# Editing a minibinder against a copper amine oxidase N-terminal domain protein

The target is a copper amine oxidase N-terminal domain-containing protein from Paenibacillus, possibly just one domain of it: MKNRLFTFVALGVILSGTLIYGNFNIGNSTTVLAKSQDIQDMTVQVQHETVYINDLSDLNGELQIKADEIEWYEGEEANTVFVEQEPNAGIDYAPDGYYIVNEQETNETLKIADDATVTVQIYDRTGDIKDIDIQWDEEISLDKFAELYGDTTNMDMSVFPYHLTIENGEVTQIVQQYIP

The starting binder has 67 residues: MKIKIKYKNGIVKRIIKIEKKPKSNTQEWTLEVELENGKIIERKAKIIKKDDEYYNLSQKYEKVEID

In silico complex, binder last:
């Protein structure tokens, strides 16, 4: 219902962005004063988003993205959402094995941490489209990712969703989602 | 022109719509698919066009046959 339309899924995002979004700064009511504040200053706020990356740019030596946050469902959750969204299809499962809800396109600017990790499933490794193949969970450098994203000669990397880990407002992990 | 494209859970009856992404070789095809239960639904596929050839990104880059 409403939570599914607004909920981030993929991999089980533990906390909603709005709840982690600065309102607690973490700390879940820690009461040890002086030490608690020192510990709280070292606490990392972690948020997970699934997005389409609509732009990747370098501003003053700092990479950033413009992200369209989406709802990504797979497995039984995709079946439930599909039936809710497409009741006239007459089946009780998501025929694609996943379902994406993006009712309102958004545009969030996110800074990418210099040490962010990037994991991809598929890209143009050889320059020949006939050689393109899936190699699951390949780690690449952030600079390599930026190069790949900018080169749409054989494959436009923007057509895939990406699972982001965001720590203290910066993207620290980018994982490409293959769409079958 | 005859175009054959696969969909893993039904038979593609026709291509309803082709949308091209600006400054990209990627197209989004809306397919009319007949499911095993006889229902007709619309599904989208991501297609890469390169040098008059078409590749179905959603089906391990299988080449789309065109007559």
């Amino acid at each position: 219902m409403k939570n599914r339309l607004f909920t981030f899924v993929a991999l089980g995002v533990i906390l909603s962005g709005t709840l982690i979004y600065g309102n607690f700064n973490i700390g879940n009511s820690t009461t040890v004063l002086a030490k608690s504040q020192d510990i709280q200053d070292m606490t990392v706020q972690v948020q997970h988003e699934t997005v389409y990356i609509n732009d990747l740019s370098d501003l003053n030596g700092e990479l950033q993205i413009k992200a369209d946050e989406i709802e990504w469902y797979e497995g039984e959750e995709a079946n439930t959402v599909f039936v809710e969204q497409e009741p006239n299809a007459g089946i009780d499962y998501a025929p694609d094995g996943y379902y994406i809800v993006n009712e309102q396109e958004t545009n969030e600017t996110l800074k990418i941490a210099d040490d962010a990790t990037v994991t991809v499933q598929i890209y143009d490794r050889t320059g020949d489209i006939k050689d393109i193949d899936i190699q699951w969970d390949e780690e690449i450098s952030l600079d390599k990712f930026a190069e790949l994203y900018g080169d749409t000669t054989n494959m436009d990397m923007s057509v895939f969703p990406y699972h982001l880990t965001i720590e203290n407002g910066e993207v620290t992990q980018i994982v490409q989602q293959y769409i079958p | 022109m005859k175009i054959k494209i696969k969909y893993k859970n039904g038979i593609v009856k026709r291509i309803i719509k082709i949308e091209k992404k600006p400054k990209s070789n990627t197209q989004e095809w809306t397919l009319e698919v007949e499911l095993e239960n006889g229902k007709i639904i619309e599904r989208k596929a991501k297609i890469i066009k390169k040098d008059d050839e078409y590749y179905n990104l959603s089906q391990k880059y299988e080449k789309v046959e065109i007559d």

The site is mostly loops. The target offers acidic side chains (Glu86, Asp96, Asp156), exposed backbone from Thr152 to Asn154, and hydrophobic residues including Ile129, Met155, Val159 and Phe160.

All structures and binding changes here are computed, not measured. Each round edits the current lead, the best binder so far, and is judged against it.

## Round 1: Ser24 to Asn, Thr26 to Tyr

Binder loop residue Ser24 hydrogen-bonds to target Asp156, while Thr26, on strand 3, rests against target Val159. Is there room for the larger Asn and Tyr?

Prediction: The variant ranks worse, with no reliable pose. Crowding is one possible cause.

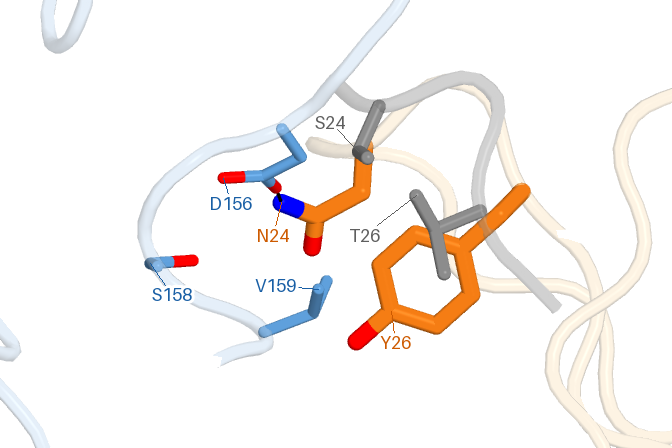
Ser24 to Asn and Thr26 to Tyr near target Asp156, Ser158 and Val159, with old side chains gray, new ones orange and target residues blue. Here and below, any dashes link polar atoms that lie close in one sampled model; a bond that most other predictions lack is treated as absent in the text.

## Round 2: Asn37 to Tyr, Lys60 to Phe

In the binder's loops, Asn37 grazes target Gly90 and Ile91, and Lys60 grazes target Tyr178. What happens when both become aromatic?

Prediction: Predicted binding is weaker. The binder's placement is uncertain, so contacts offer no explanation.

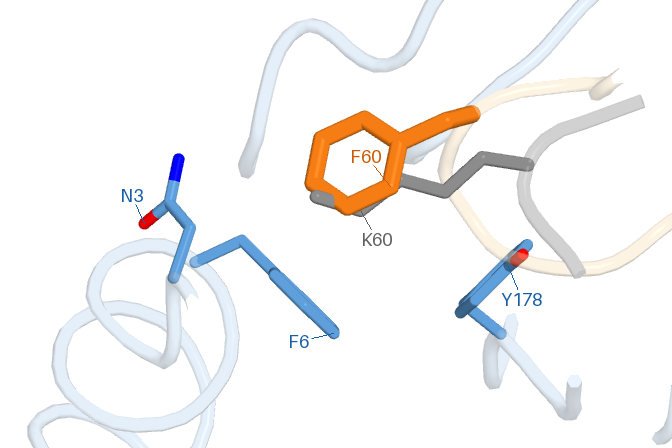
Lys60 to Phe with target Asn3, Phe6 and Tyr178.

## Round 3: Glu28 to Ile, Lys46 to Ile

Glu28, on binder strand 3, has no consistent target contact, and Lys46, on strand 4, just reaches target Val159. How do two isoleucines compare?

Prediction: Predicted affinity rises, and this becomes the current lead. Both isoleucines meet target Val159, and Ile46 also reaches target Ile179. Nonpolar side chains probably suit this greasy patch better than charges, though neither edit can be credited alone.

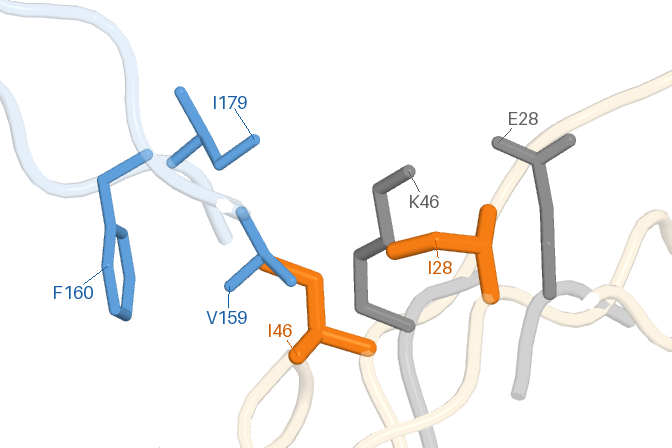
Lys46 to Ile and Glu28 to Ile with target Val159, Phe160 and Ile179.

## Round 4: Asn37 to Lys, Ile46 to Lys

Asn37 now hydrogen-bonds to the target backbone at Ala89 and Gly90, and Ile46 covers target Val159 and Ile179. Can lysine serve at both positions?

Prediction: It scores far below the current lead and cannot be placed reliably. Returning a charge to the hydrophobic patch may be costly, as may disturbing Asn37's bonds.

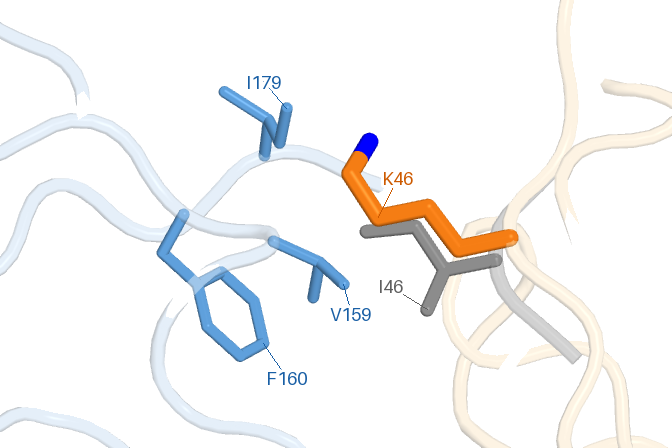
Ile46 to Lys with target Val159, Phe160 and Ile179.

## Round 5: Arg43 to Ile, Ser58 to Thr

Arg43, on strand 4, forms salt bridges with target Glu86 and Asp96. Loop residue Ser58 touches target Pro180. What do the branched Ile and Thr bring?

Prediction: The design ranks lower. Thr58 keeps the proline contact, but Ile43 only brushes target Asp96, making the lost salt bridges the likelier cause.

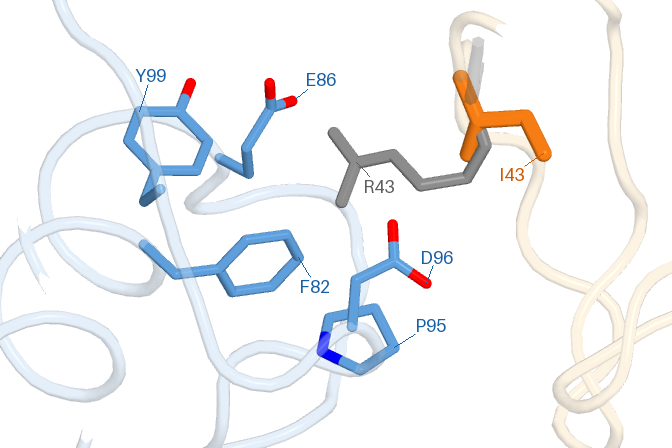
Arg43 to Ile with target Glu86, Pro95 and Asp96.

## Round 6: Lys50 to His, Tyr55 to Leu

Lys50 and Tyr55, on binder strands 4 and 5, both lean on target Ile129. How do His and Leu fare there?

Prediction: The pair ranks better and is carried forward. His50 stays against target Ile129, while Leu55 hardly reaches it. With some hydrogen bonds lost elsewhere, the contacts do not explain the gain.

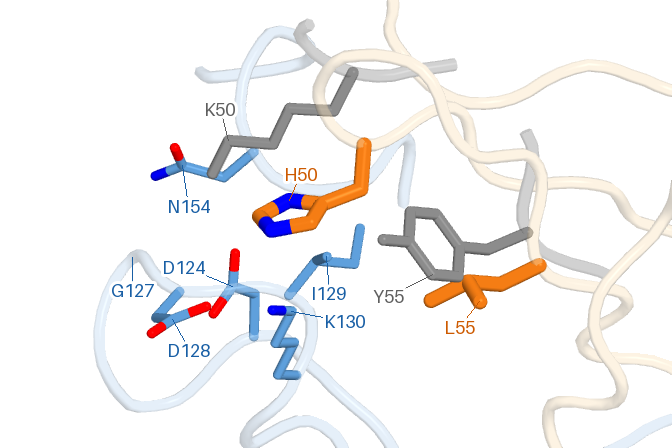
Lys50 to His and Tyr55 to Leu with target Ile129, Lys130 and Asn154.

## Round 7: Tyr7 to Lys, Ile48 to Leu

Loop residue Tyr7 lies against target Asp96 and hydrogen-bonds to it. Ile48, on strand 4, contacts target Ile129 and Met155. Can Lys and Leu take over?

Prediction: Predicted affinity falls sharply, and no dependable pose emerges. An opposite charge may not replace the tyrosine ring, or leucine's branching may fit poorly.

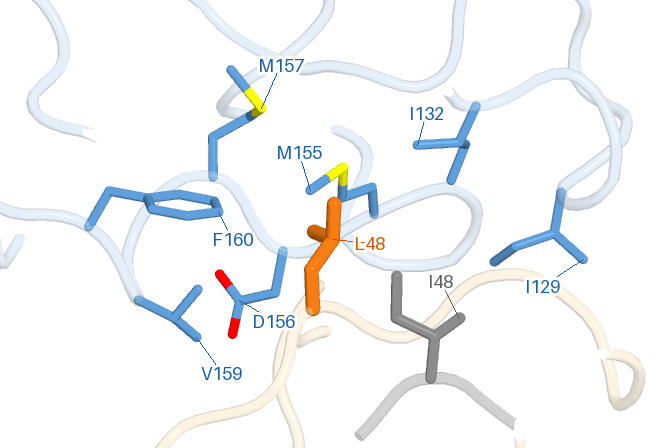
Ile48 to Leu, overlaid on the earlier design's pose, with target Ile129, Met155 and Phe160.

## Round 8: Ile46 to Met, Leu57 to Arg

Ile46 sits on target Val159, Phe160 and Ile179. Loop residue Leu57 touches target Ile122, and its backbone bonds to target Tyr178. What about the longer Met and Arg?

Prediction: This ranks far worse, with the pose unresolved. A charge among hydrophobic residues is a plausible cause, though methionine's flexibility could contribute.

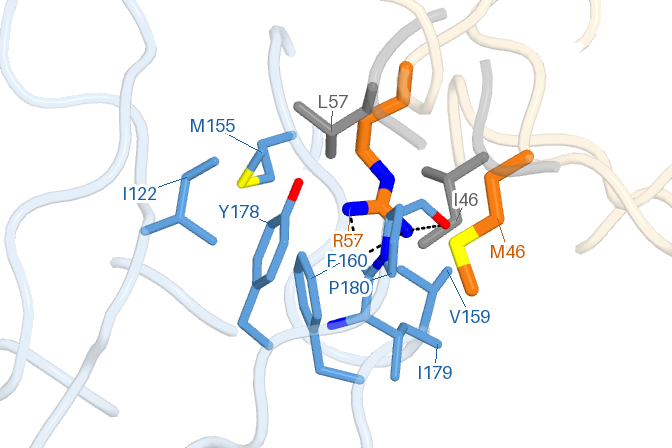
Leu57 to Arg and Ile46 to Met with target Ile122, Phe160, Tyr178 and Ile179.

## Round 9: Asn25 to Asp, Arg43 to Ile, Leu57 to Ile

Loop residue Asn25 bonds to the target backbone at Thr153 and Asn154. Arg43 pairs with target Glu86, and Leu57 meets target Ile122 and Tyr178. How do an aspartate and two isoleucines do?

Prediction: Predicted binding is much weaker, with no trustworthy placement. Aspartate's side chain cannot donate hydrogen bonds as asparagine's does, and the binder's shift toward negative charge may disfavor this acidic site.

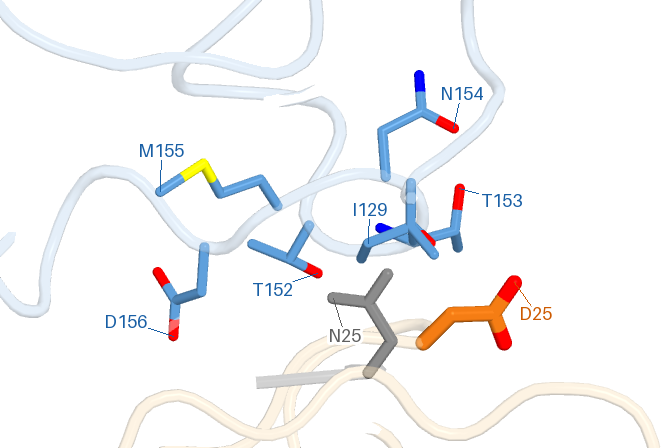
Asn25 to Asp, overlaid on the earlier design's pose, with target Thr153, Asn154 and Asp156.

## Round 10: Leu35 to Ala, Ser58 to Ala

Leu35, on strand 3, contacts target Ala89 and Ile91, while Ser58 meets target Pro180. What does trimming both to alanine do?

Prediction: The variant scores below the current lead. Ala58 still touches the proline, but Ala35 loses contact, and Leu57's backbone bond to target Tyr178 disappears. Lost packing at position 35 probably contributes.

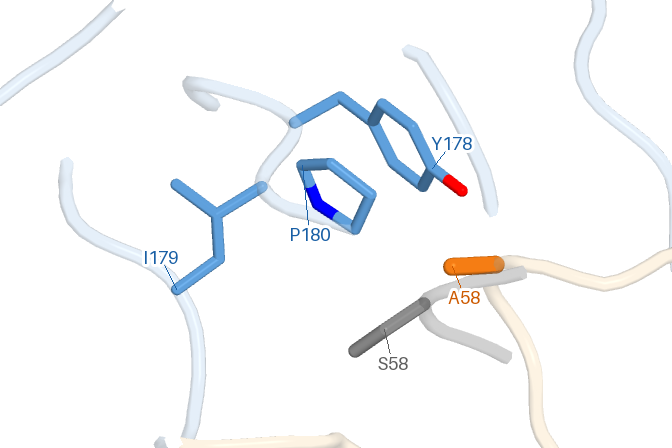
Ser58 to Ala with target Tyr178, Ile179 and Pro180.

## Round 11: Lys23 to Leu, Ser24 to Leu

Both binder loop residues skim target Thr152, with Lys23 also near target Thr153 and Ser24 near target Asp156. Does leucine suit this spot?

Prediction: The design ranks far lower. Leu24 settles against target Thr152, but Leu23 finds no partner, and binder Lys21 and Asn25 lose hydrogen bonds. Greasy side chains may unsettle this polar loop.

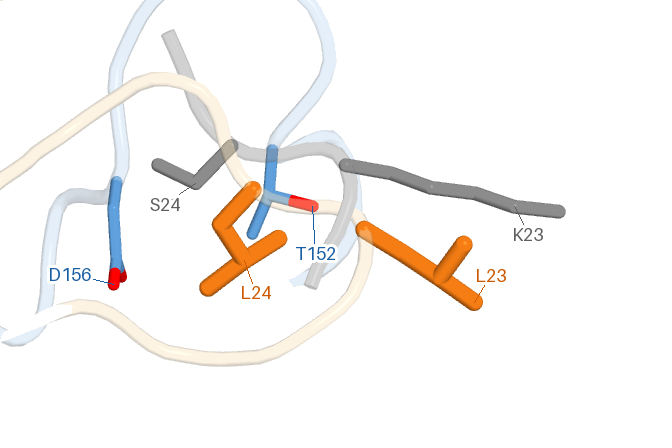
Ser24 to Leu and Lys23 to Leu with target Thr152 and Asp156.

## Round 12: Asn37 to Ile, Ile46 to Leu

Asn37 bonds to the backbone of target Ala89 and Gly90, and Ile46 covers target Val159, Phe160 and Ile179. Can Ile and Leu fill these roles?

Prediction: Predicted affinity falls steeply, leaving the pose in doubt. Isoleucine cannot make asparagine's side-chain bonds, and position 46 may also be sensitive to shape.

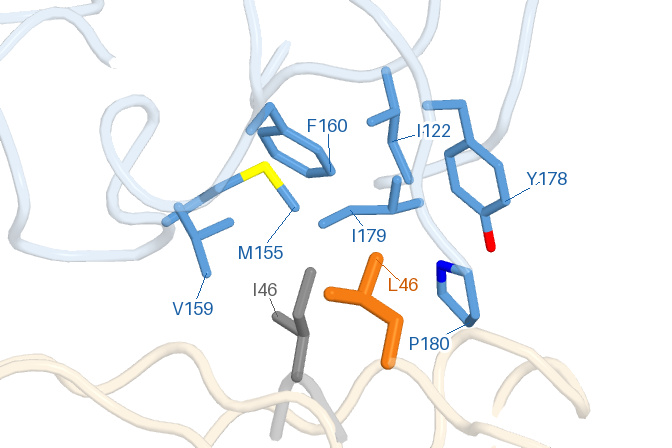
Ile46 to Leu with target Val159, Phe160 and Ile179.

## Round 13: Ile28 to Leu, Ile48 to Ser

Ile28 touches target Val159, and Ile48 touches target Ile129 and Met155. What follows when one becomes its isomer and the other a serine?

Prediction: This scores far below the current lead, without a settled pose. Small, polar serine probably leaves hydrophobic surface uncovered, although Leu28 may share the blame.

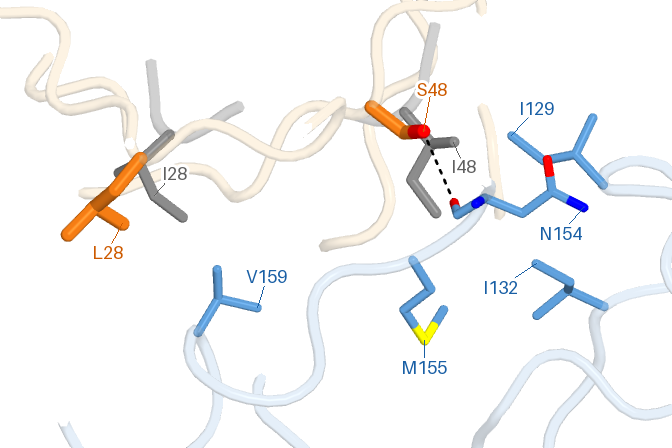
Ile48 to Ser and Ile28 to Leu with target Ile129, Met155 and Val159.

## Round 14: Lys21 to Asp, Ile48 to Val

Loop residue Lys21 forms a salt bridge with target Asp156 and a hydrogen bond with target Ser158. Ile48 spans target Ile129 and Met155. How do a reversed charge and a shorter branch compare?

Prediction: Predicted binding is weaker. Asp21 makes no lasting contact, perhaps repelled by target Asp156, and Val48 keeps target Ile129 but misses Met155.

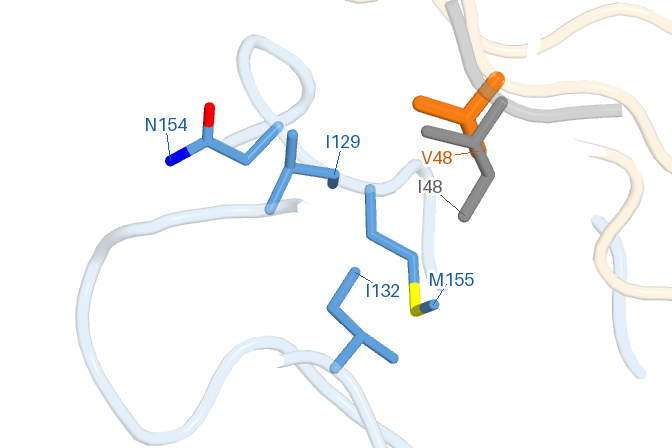
Ile48 to Val with target Ile129, Ile132 and Met155.

## Round 15: His50 to Lys

Binder His50 rests on target Ile129. What does restoring lysine alone do?

Prediction: It ranks higher and becomes the current lead. Lys50 keeps the same contact, while Ser24 and Asn25 form new bonds to the target backbone at Thr152 and Thr153, so the benefit may be indirect. This design differs from the round 3 lead only by Tyr55 to Leu, pointing to that edit as the source of round 6's gain.

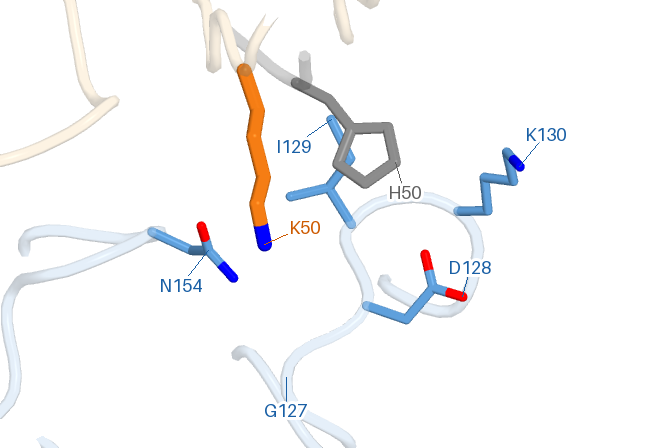
His50 to Lys with target Asp128, Ile129 and Asn154.

## Round 16: Lys23 to His, Tyr61 to Phe

Lys23's backbone bonds to target Thr152. Tyr61, on strand 6, hydrogen-bonds to target Asp133 and touches both it and Ile134. What changes with His and Phe?

Prediction: Predicted affinity is about level, and the current lead stays. His23 makes only glancing contact. Phe61 loses the hydrogen bond but adds target Ile122 and Ile132, so gains and losses may cancel.

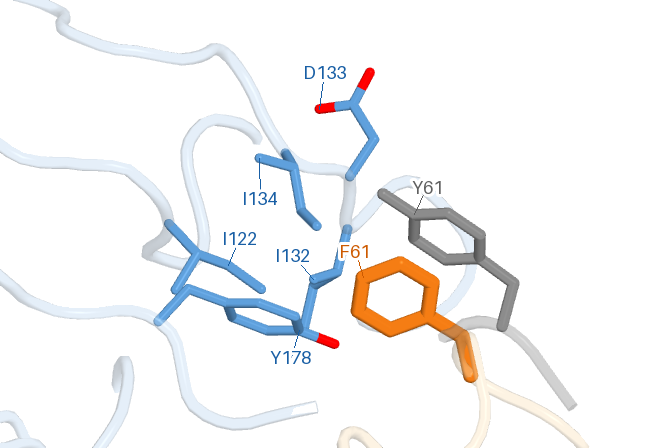
Tyr61 to Phe with target Ile122, Ile132, Asp133 and Ile134.

## Round 17: Lys21 to Met, Leu55 to Tyr, Tyr61 to Asn

Lys21 now lies along target Asp156 and Val159, Leu55 touches target Ile132, and Tyr61 engages target Asp133 and Ile134. How do Met, Tyr and Asn fare together?

Prediction: Predicted binding is stronger, and all three edits are kept. Met21 preserves lysine's packing, Tyr55 contacts target Ile129 and Lys130, and Asn61 bonds to the backbone of target Ile129 and Ile132. Binder Ser58 and Lys60 gain backbone bonds to target Tyr178. The new hydrogen bonds may explain the gain, but no edit is isolated.

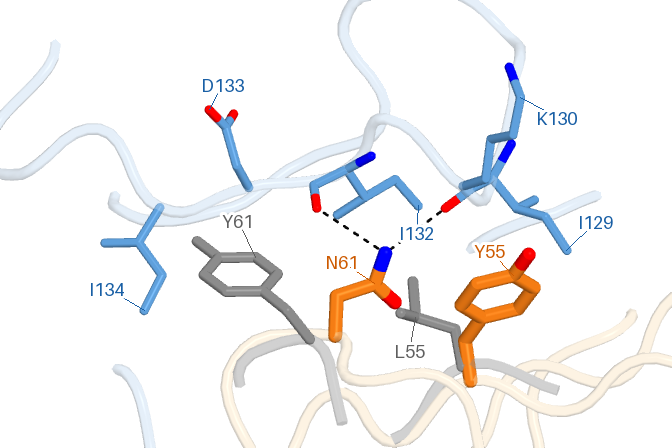
Tyr61 to Asn and Leu55 to Tyr with target Ile129, Lys130 and Ile132.

## Round 18: Tyr7 to Met, Tyr55 to Gln

Tyr7 bonds to target Asp96, and Tyr55 lies on target Ile129 and Lys130. Can flexible Met and Gln replace the rings?

Prediction: The variant ranks far worse, and the binder shifts. Met7 loses contact, Gln55 only grazes target Ile129, and binder Asn9 lets go of target Pro95. Losing both ring contacts probably loosens the fit.

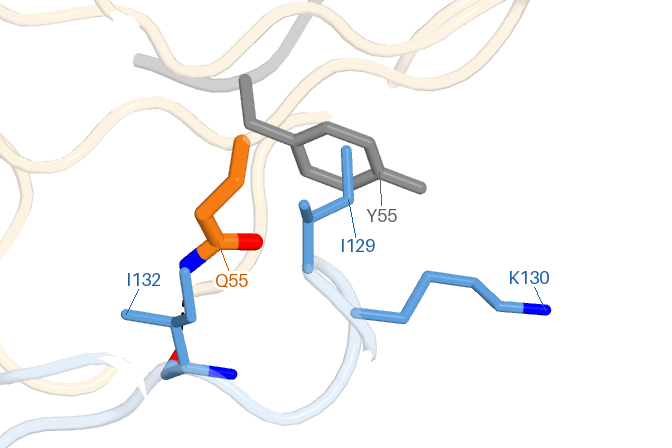
Tyr55 to Gln with target Ile129, Lys130 and Ile132.

## The best design

The round 17 design ranks best, far above the start, with a confidently predicted interface. Its net edits are Lys21 to Met, Glu28 to Ile, Lys46 to Ile and Tyr61 to Asn.

Its sequence: MKIKIKYKNGIVKRIIKIEKMPKSNTQIWTLEVELENGKIIERKAIIIKKDDEYYNLSQKNEKVEID

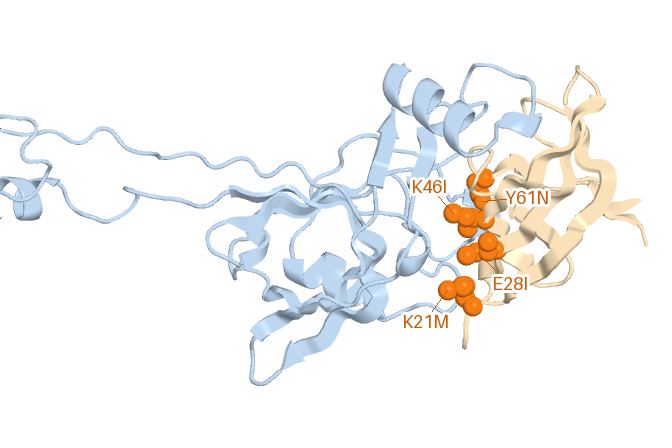
The final complex, target pale blue and binder pale orange, with side chains that differ from the start as orange spheres.

## What this target wants

The predictions favor a hydrophobic center: isoleucine at binder positions 28 and 46 over target Val159, Ile48 against target Ile129 and Met155, and Leu57 beside Met155.

Around it, they favor polar partners: binder Tyr7 and Arg43 for target Asp96, and Ser24, Asn25, Thr26, Asn37 and Asn61 for exposed target backbone. Binder Leu35 covers target Ile91, and lysine ranks above histidine at position 50. There is some latitude, with Lys or Met at 21, Leu or Tyr at 55, and Tyr, Phe or Asn at 61 all appearing in competitive designs.

The predictions disfavor charged or small polar residues in the center, acids near target Asp156, and greasy replacements for Ser24, Asn37 or Arg43. Even conservative swaps of the central isoleucines appear only in lower-ranked variants. Since most edits come in groups, these preferences for individual positions remain inferences.